User: The target is acyl carrier protein from Streptomyces: MSAMYDRLVDLLVDRFEVDRSEIGPDTRFEDLDMDSLFLVELLLVIQSEFKVDIAEDAATPGDTITAVAELIARESAPAATATTAERA

The starting binder is a nanobody: QVQLQESGGGLVQPGGSLRLSCAASGFTLIPLQESWVRQAPGEGREWVSSINVNKGKTWYADSVKGRFTIARDNVKNTLYLLMDSLKSDDTAVYYCAKRARDSSGRRLYYWGQGTQVTVSS

Folding the sequences together gives this model.
Amino acid sequence: MSAMYDRLVDLLVDRFEVDRSEIGPDTRFEDLDMDSLFLVELLLVIQSEFKVDIAEDAATPGDTITAVAELIARESAPAATATTAERA
Amino acid sequence: QVQLQESGGGLVQPGGSLRLSCAASGFTLIPLQESWVRQAPGEGREWVSSINVNKGKTWYADSVKGRFTIARDNVKNTLYLLMDSLKSDDTAVYYCAKRARDSSGRRLYYWGQGTQVTVSS
């Protein structure tokens, strides 16, 4: 499992009261009764807590938790971009 | 059907204080987590603060930490945001959001209609 996947699962369990036993790599947000309104708040919390710039509509209930973790990893640009920009 | 209504917004000078309230109407649900989100004119939405109803744990965005306090009255099932040291950057529509369980244990999510806070000289 990626480190970002683990961070996202911890966020869901700690901040959104999801039972860890409900979550696997192929679990979709809709499998957890999470609709598009839930995802708006989740993505806003992720943006604030993980310091990433993610659009409010970047995910849907049909997405897996793994897919969103991969999105977060790609968009962790502020720290990664600073490092990459120095080397470029 | 559950409806959320925010109140307590208004016009305030910089450095001032406000208390926002969020009341639910309709059937009572088992609350899980409750949050405040805001949207400034012409901008995207920003998460402000959350409270876990069962544990009482709170979280705040860095932009409001130390100035805002999230609180809940469990008897009235009412969410509050106590805002101190308000700045012009706090001008926004403030929405409450509540996650709850229904009687069958399903997770439900509700978003309010918003209350305007304007901080201006």
């Amino acid at each position: 499992m990626s480190a970002m996947y683990d961070r996202l699962v911890d966020l869901l369990v700690d901040r959104f009261e999801v039972d860890r036993s409900e979550i696997g790599p192929d679990t979709r947000f809709e499998d957890l009764d999470m609709d598009s309104l839930f995802l708006v708040e989740l993505l806003l919390v992720i943006q604030s807590e993980f310091k990433v710039d993610i659009a409010e509509d970047a995910a849907t209930p049909g997405d897996t938790i793994t897919a969103v973790a991969e999105l977060i990893a790609r968009e962790s640009a502020p720290a990664a971009t600073a490092t990459t920009a120095e080397r470029a | 059907q559950v409806q959320l209504q925010e109140s307590g917004g208004g016009l305030v000078q910089p450095g001032g204080s406000l208390r926002l309230s969020c009341a639910a109407s309709g059937f009572t649900l088992i609350p899980l987590q409750e949050s405040w989100v805001r949207q400034a004119p012409g901008e995207g939405r920003e998460w402000v603060s959350s409270i876990n109803v069962n544990k009482g744990k709170t979280w705040y965005a860095d932009s409001v930490k130390g100035r805002f306090t999230i609180a809940r009255d469990n008897v009235k099932n009412t969410l509050y945001l106590l805002m101190d040291s308000l700045k012009s950057d706090d001008t926004a529509v403030y929405y409450c959001a509540k996650r709850a369980r229904d009687s069958s244990g399903r997770r439900l999510y509700y978003w309010g209609q918003g209350t305007q806070v304007t901080v201006s000289s």

Where do they meet?

Advisor: The target offers an acidic stretch around Asp14, Glu17, Glu22 and Asp33, and a helix where Leu37, Phe38, Leu44 and Val45 surround Glu41. Numbering is sequential along each chain, not an antibody scheme. Every structure and effect described here is computed rather than measured. Each mutant is compared with the template, the best design so far.

User: Tell me plainly whether Thr28→Asn helps or harms binding.

Advisor: Neither, really, in the prediction. This CDR1 position makes no lasting target contact with either side chain, and the starting design remains the template.

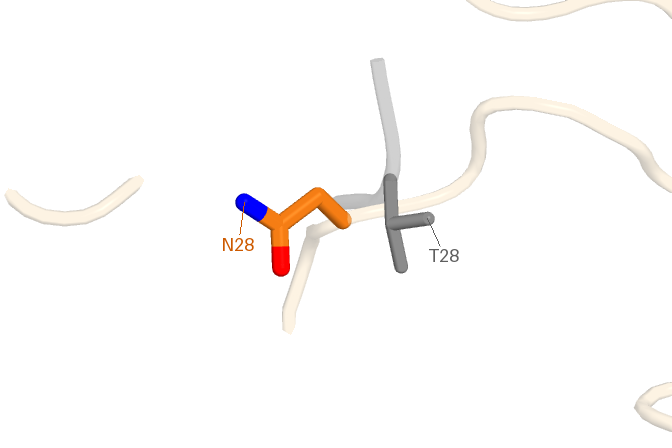
Thr28→Asn is shown with the old side chain gray and the new one orange; target residues, otherwise blue, are too distant to appear. Here and below, any dashes link polar atoms that lie close in one sampled model; only those that persist from model to model count as bonds in the text.

User: Could Asn52→Arg, Arg106→Lys and Tyr109→Pro together boost binding?

Advisor: No, they are predicted to reduce it. In CDR2, Arg52 trades a hydrogen bond to target Glu17 for salt bridges with Asp14 and Glu17. In CDR3, position 106 loses only a marginal contact, but proline gives up tyrosine's packing against target Leu37, Phe38 and Glu41 and its hydrogen bond to Glu41. That loss may dominate, though it is not isolated.

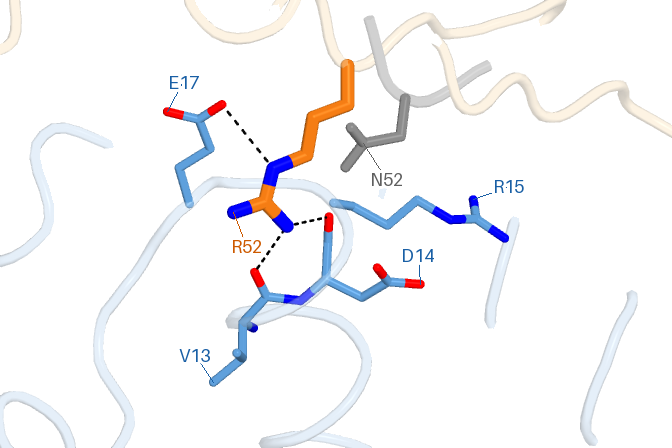
Asn52→Arg is shown with target Asp14, Arg15 and Glu17.

User: Should Asn52→Gln alone bind worse than the template?

Advisor: No, it is expected to bind better, and becomes the template. Position 52 lets go of target Glu17, while binder Arg99 gains a salt bridge to it, so the benefit may be indirect.

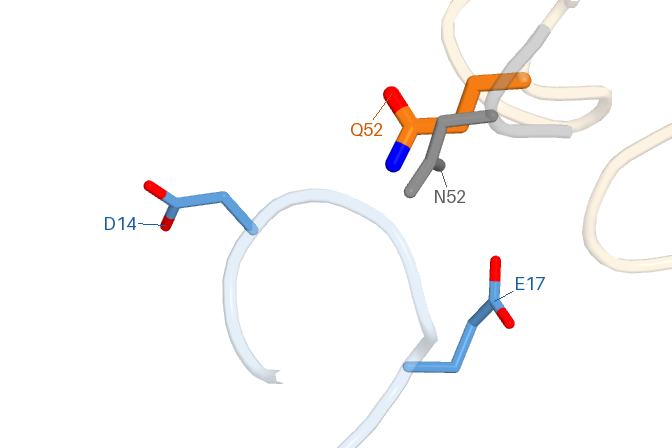
Asn52→Gln is shown with target Asp14 and Glu17.

User: How would you describe the impact of Ala97→Arg?

Advisor: Negative, by prediction. Alanine in CDR3 only grazes target Glu41, whereas arginine forms a salt bridge with it. However, binder Leu32 and Gln33 lose their contacts with target Glu17, suggesting that the bulk disturbs CDR1.

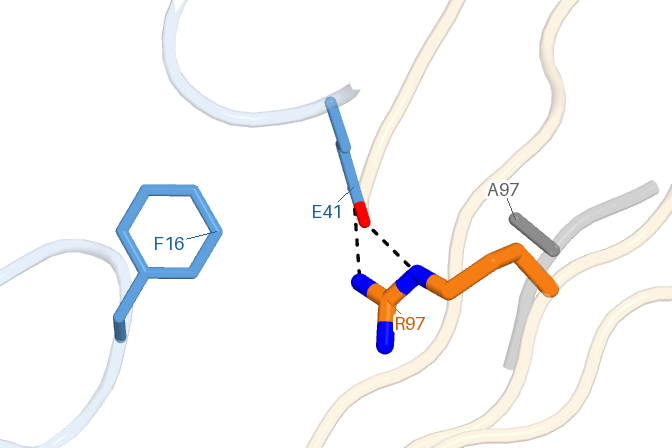
Ala97→Arg is shown with target Phe16 and Glu41.

User: Evaluate the binder's Leu32→Phe against the template.

Advisor: It is predicted to underperform. Both side chains rest against target Glu17, but binder Gln33 and Arg99 lose hydrogen bonds to target Glu17 and Arg15, respectively. The larger ring may shift nearby residues.

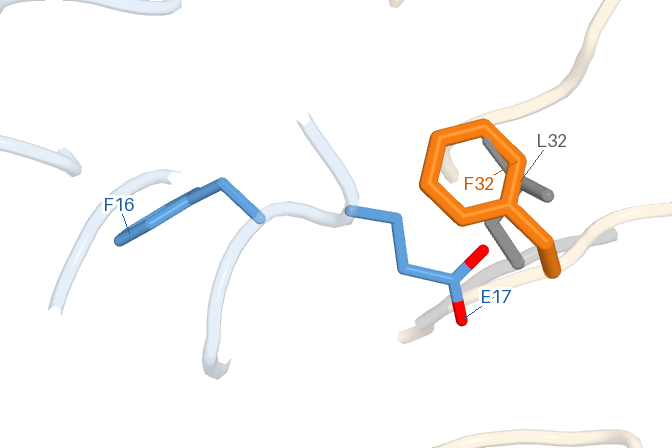
Leu32→Phe is shown with target Phe16 and Glu17.

User: What happens to affinity with Pro31→Thr, Leu32→Ile and Arg107→Tyr?

Advisor: Predicted affinity falls. Binder position 31 stays out of contact, and Ile32 only brushes target Glu17. Tyr107 in CDR3 still lies against target Asp33 but lacks arginine's hydrogen bonds and its salt bridge to target Glu22. The lost charge plausibly contributes.

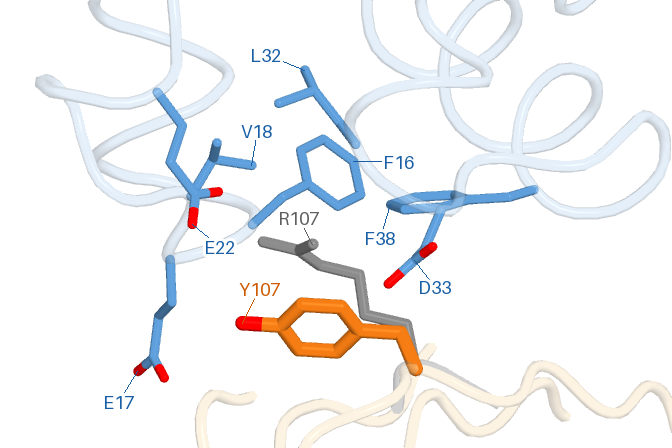
Arg107→Tyr is shown with target Glu17, Glu22, Leu32 and Asp33.

User: Does Gln33→Tyr help or harm?

Advisor: It helps predicted binding and joins the template. Glutamine in CDR1 hydrogen-bonds to target Glu17 and the Arg15 backbone. Tyrosine bonds to Arg15 and lays its ring against target Arg15 and Phe16, while binder Gln52 gains hydrogen bonds to the target backbone. These gains probably outweigh the packing lost elsewhere.

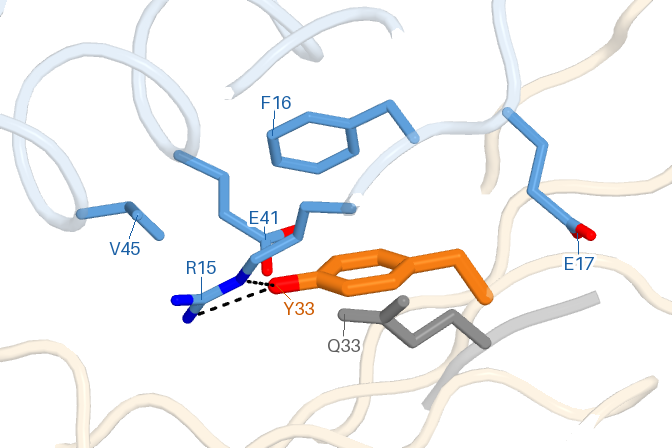
Gln33→Tyr is shown with target Arg15, Phe16, Glu17 and Glu41.

User: Could Gln52→Lys strengthen binding?

Advisor: No, it is expected to weaken it. Glutamine hydrogen-bonds to the backbone of target Asp14 and Arg15. Lysine keeps only the Asp14 bond and forms no salt bridge, so its charge apparently brings little in return.

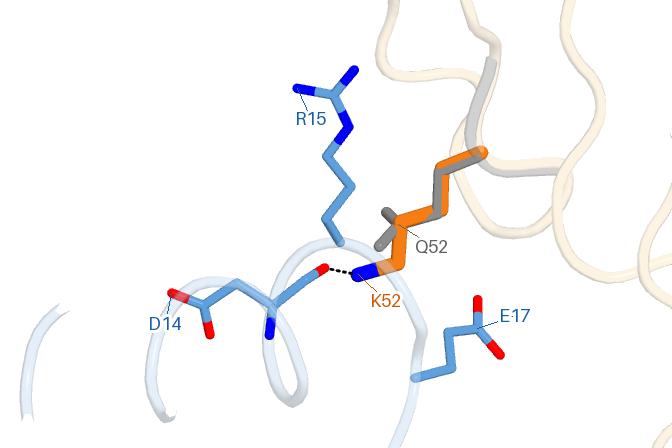
Gln52→Lys is shown with target Asp14, Arg15 and Glu17.

User: Should the mutant with Gln52→Asn, Asn54→Arg and Ala100→Val bind worse?

Advisor: No, it is predicted to bind better, and all three enter the template. Asn52 keeps the backbone bonds and adds a hydrogen bond to target Glu17. Arg54, also in CDR2, turns a glancing contact with Glu17 into packing and a salt bridge. Position 100 remains out of contact, while binder Tyr33 now bonds to target Glu41. The closer hold on Glu17 may explain the gain, but no single substitution can take credit.

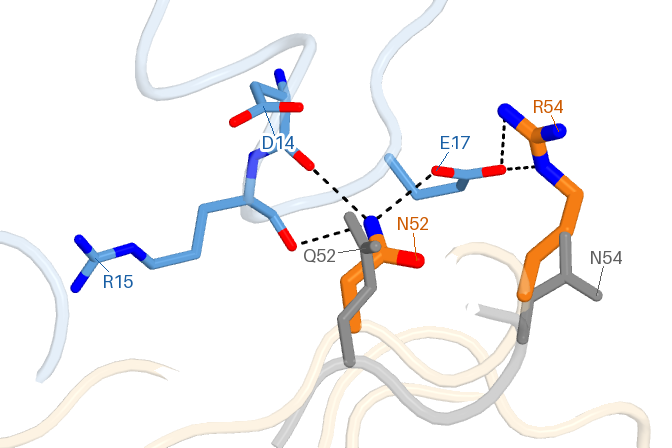
Gln52→Asn and Asn54→Arg are shown with target Asp14, Arg15 and Glu17.

User: What is the impact of Arg99→Tyr?

Advisor: Strongly negative, in the prediction. Arginine in CDR3 lies along target Met34 and Phe38 and hydrogen-bonds to the backbone of target Leu32. Tyrosine contacts target Phe16 and Phe38 without that bond, and binder Tyr33 loses target Glu41. The spot seems to suit a long, flexible side chain with a positive tip.

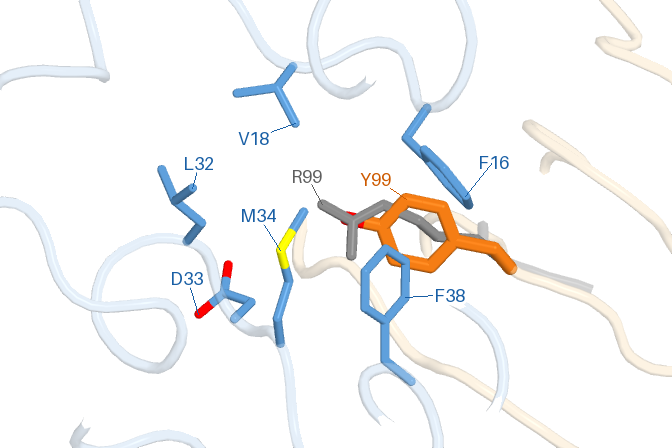
Arg99→Tyr is shown with target Phe16, Leu32, Met34 and Phe38.

User: Evaluate Arg107→Lys against the template.

Advisor: It is expected to underperform. Arginine forms salt bridges with target Glu22 and Asp33 and rests against target Leu32, whereas lysine hardly reaches this patch. Charge alone seems insufficient without arginine's longer reach and broad, forked end.

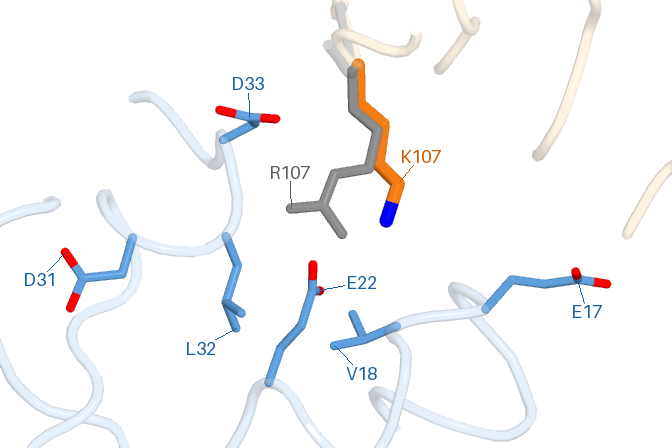
Arg107→Lys is shown with target Glu22, Leu32 and Asp33.

User: What happens to affinity with Asn52→Gly?

Advisor: Computed affinity falls. Glycine loses the hydrogen bonds to target Asp14, Arg15 and Glu17, and may loosen CDR2. Since Gln52 earlier helps without lasting contact, the value of these bonds probably depends on the surrounding residues.

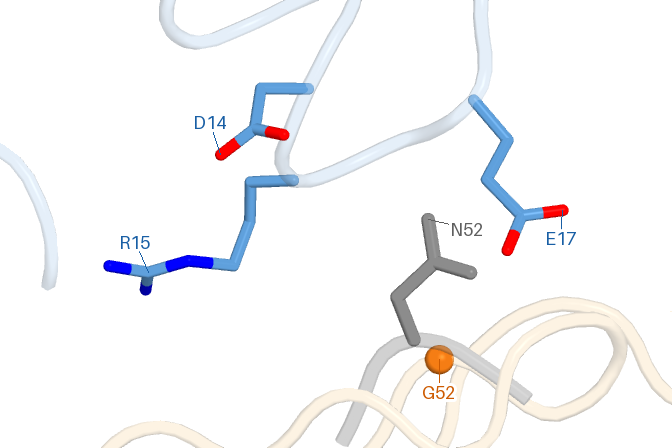
Asn52→Gly is shown with target Asp14, Arg15 and Glu17.

User: Plainly, does Arg107→Asn help or harm?

Advisor: It harms predicted binding. Short, neutral asparagine loses the salt bridges and only skims target Asp33, again suggesting that both reach and charge matter.

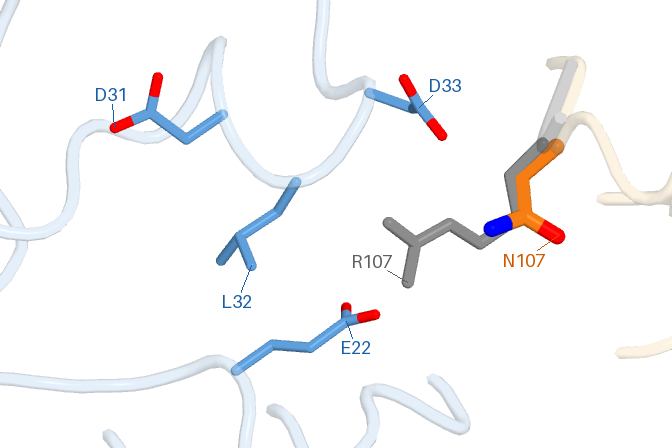
Arg107→Asn is shown with target Glu22, Leu32 and Asp33.

User: Could Tyr33→Gln, Arg54→Gly and Val100→Phe boost binding?

Advisor: No, modelled binding drops sharply. Gln33 hydrogen-bonds to target Arg15 and Glu17 but lacks the ring's packing, Gly54 loses the salt bridge to Glu17, and position 100 still has no stable contact. The first two losses are the likelier causes, though their shares are unknown.

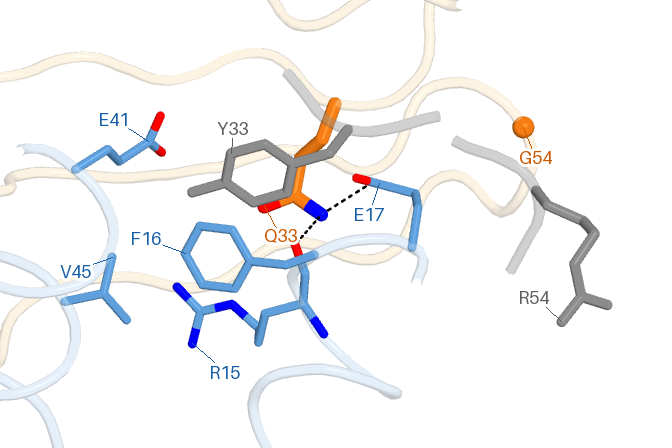
Tyr33→Gln and Arg54→Gly are shown with target Arg15, Phe16, Glu17 and Glu41.

User: Should Trp59→Tyr, Arg99→Val and Tyr109→His together bind worse than the template?

Advisor: Yes, far worse, by prediction. Tyr59 in CDR2 keeps target Arg15 but loses Asp14, and His109 preserves tyrosine's contacts with the target helix. Val99 retains target Phe38 but no longer reaches target Met34 or the Leu32 backbone, making it a plausible contributor.

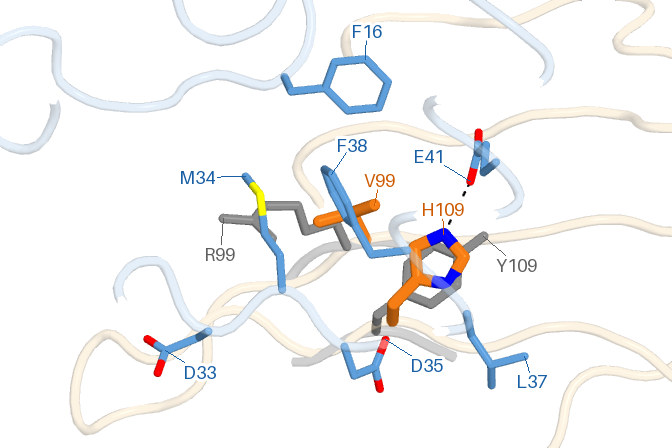
Tyr109→His and Arg99→Val are shown with target Met34, Leu37, Phe38 and Glu41.

User: How would you describe the impact of Asn52→Glu?

Advisor: Negative, as modelled. Asparagine's hydrogen bonds disappear, and a negative charge now sits beside target Glu17, which probably repels it.

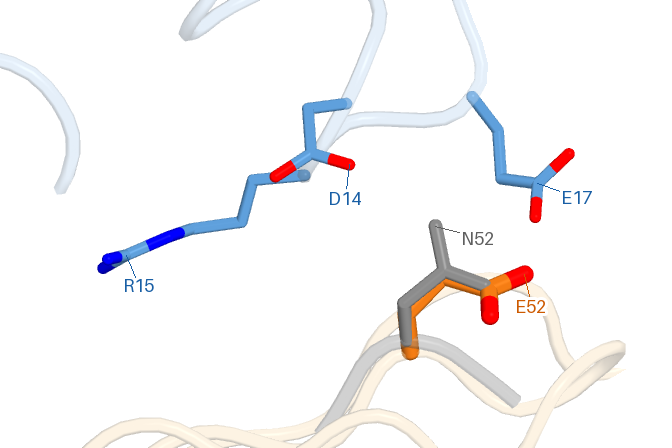
Asn52→Glu is shown with target Asp14, Arg15 and Glu17.

User: Evaluate Trp59→Tyr on its own.

Advisor: It is predicted to roughly match the template, which stays unchanged. The smaller ring still meets target Arg15, and losing target Asp14, along with binder Lys57's salt bridge to it, appears to cost little. This points toward positions 99 and 109 in the earlier triple mutant.

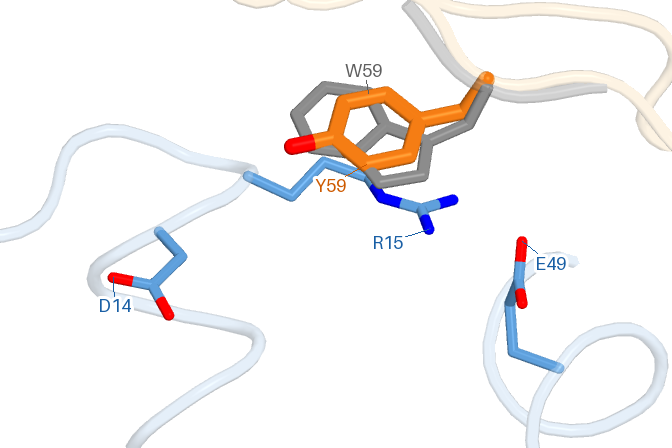
Trp59→Tyr is shown with target Asp14, Arg15 and Glu49.

User: Which design is best overall?

Advisor: The one carrying Gln33→Tyr, Asn54→Arg and Ala100→Val, with position 52 back to asparagine. It is predicted to bind far better than the start, with a confidently modelled interface.

Its sequence is: QVQLQESGGGLVQPGGSLRLSCAASGFTLIPLYESWVRQAPGEGREWVSSINVRKGKTWYADSVKGRFTIARDNVKNTLYLLMDSLKSDDTAVYYCAKRVRDSSGRRLYYWGQGTQVTVSS

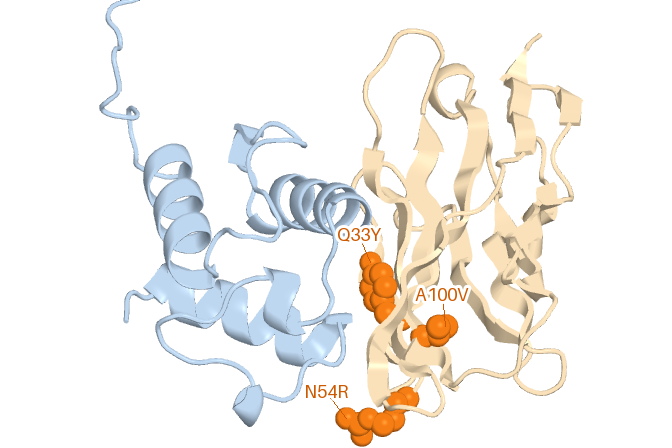
The final complex shows the target in pale blue and the binder in pale orange, with side chains that differ from the start as orange spheres.

User: What does this target want from a binder?

Advisor: The predictions favor well-placed arginines: Arg107 for target Glu22 and Asp33, Arg99 along target Met34 and Phe38, and probably Arg54 for target Glu17, though that one never changes alone. They also favor aromatic rings, with Tyr33 against target Arg15, Phe16 and Glu41, and apparently Tyr109 against target Leu37 and Phe38. Binder position 52 does best with a neutral amide, and 59 accepts tryptophan or tyrosine.

They argue against replacing Arg99 or Arg107, even with lysine at 107, and against glycine or a charge at 52, phenylalanine at 32 and arginine at 97. Even on this acidic surface, added positive charge seems to pay only where it reaches a partner without disrupting neighbouring contacts.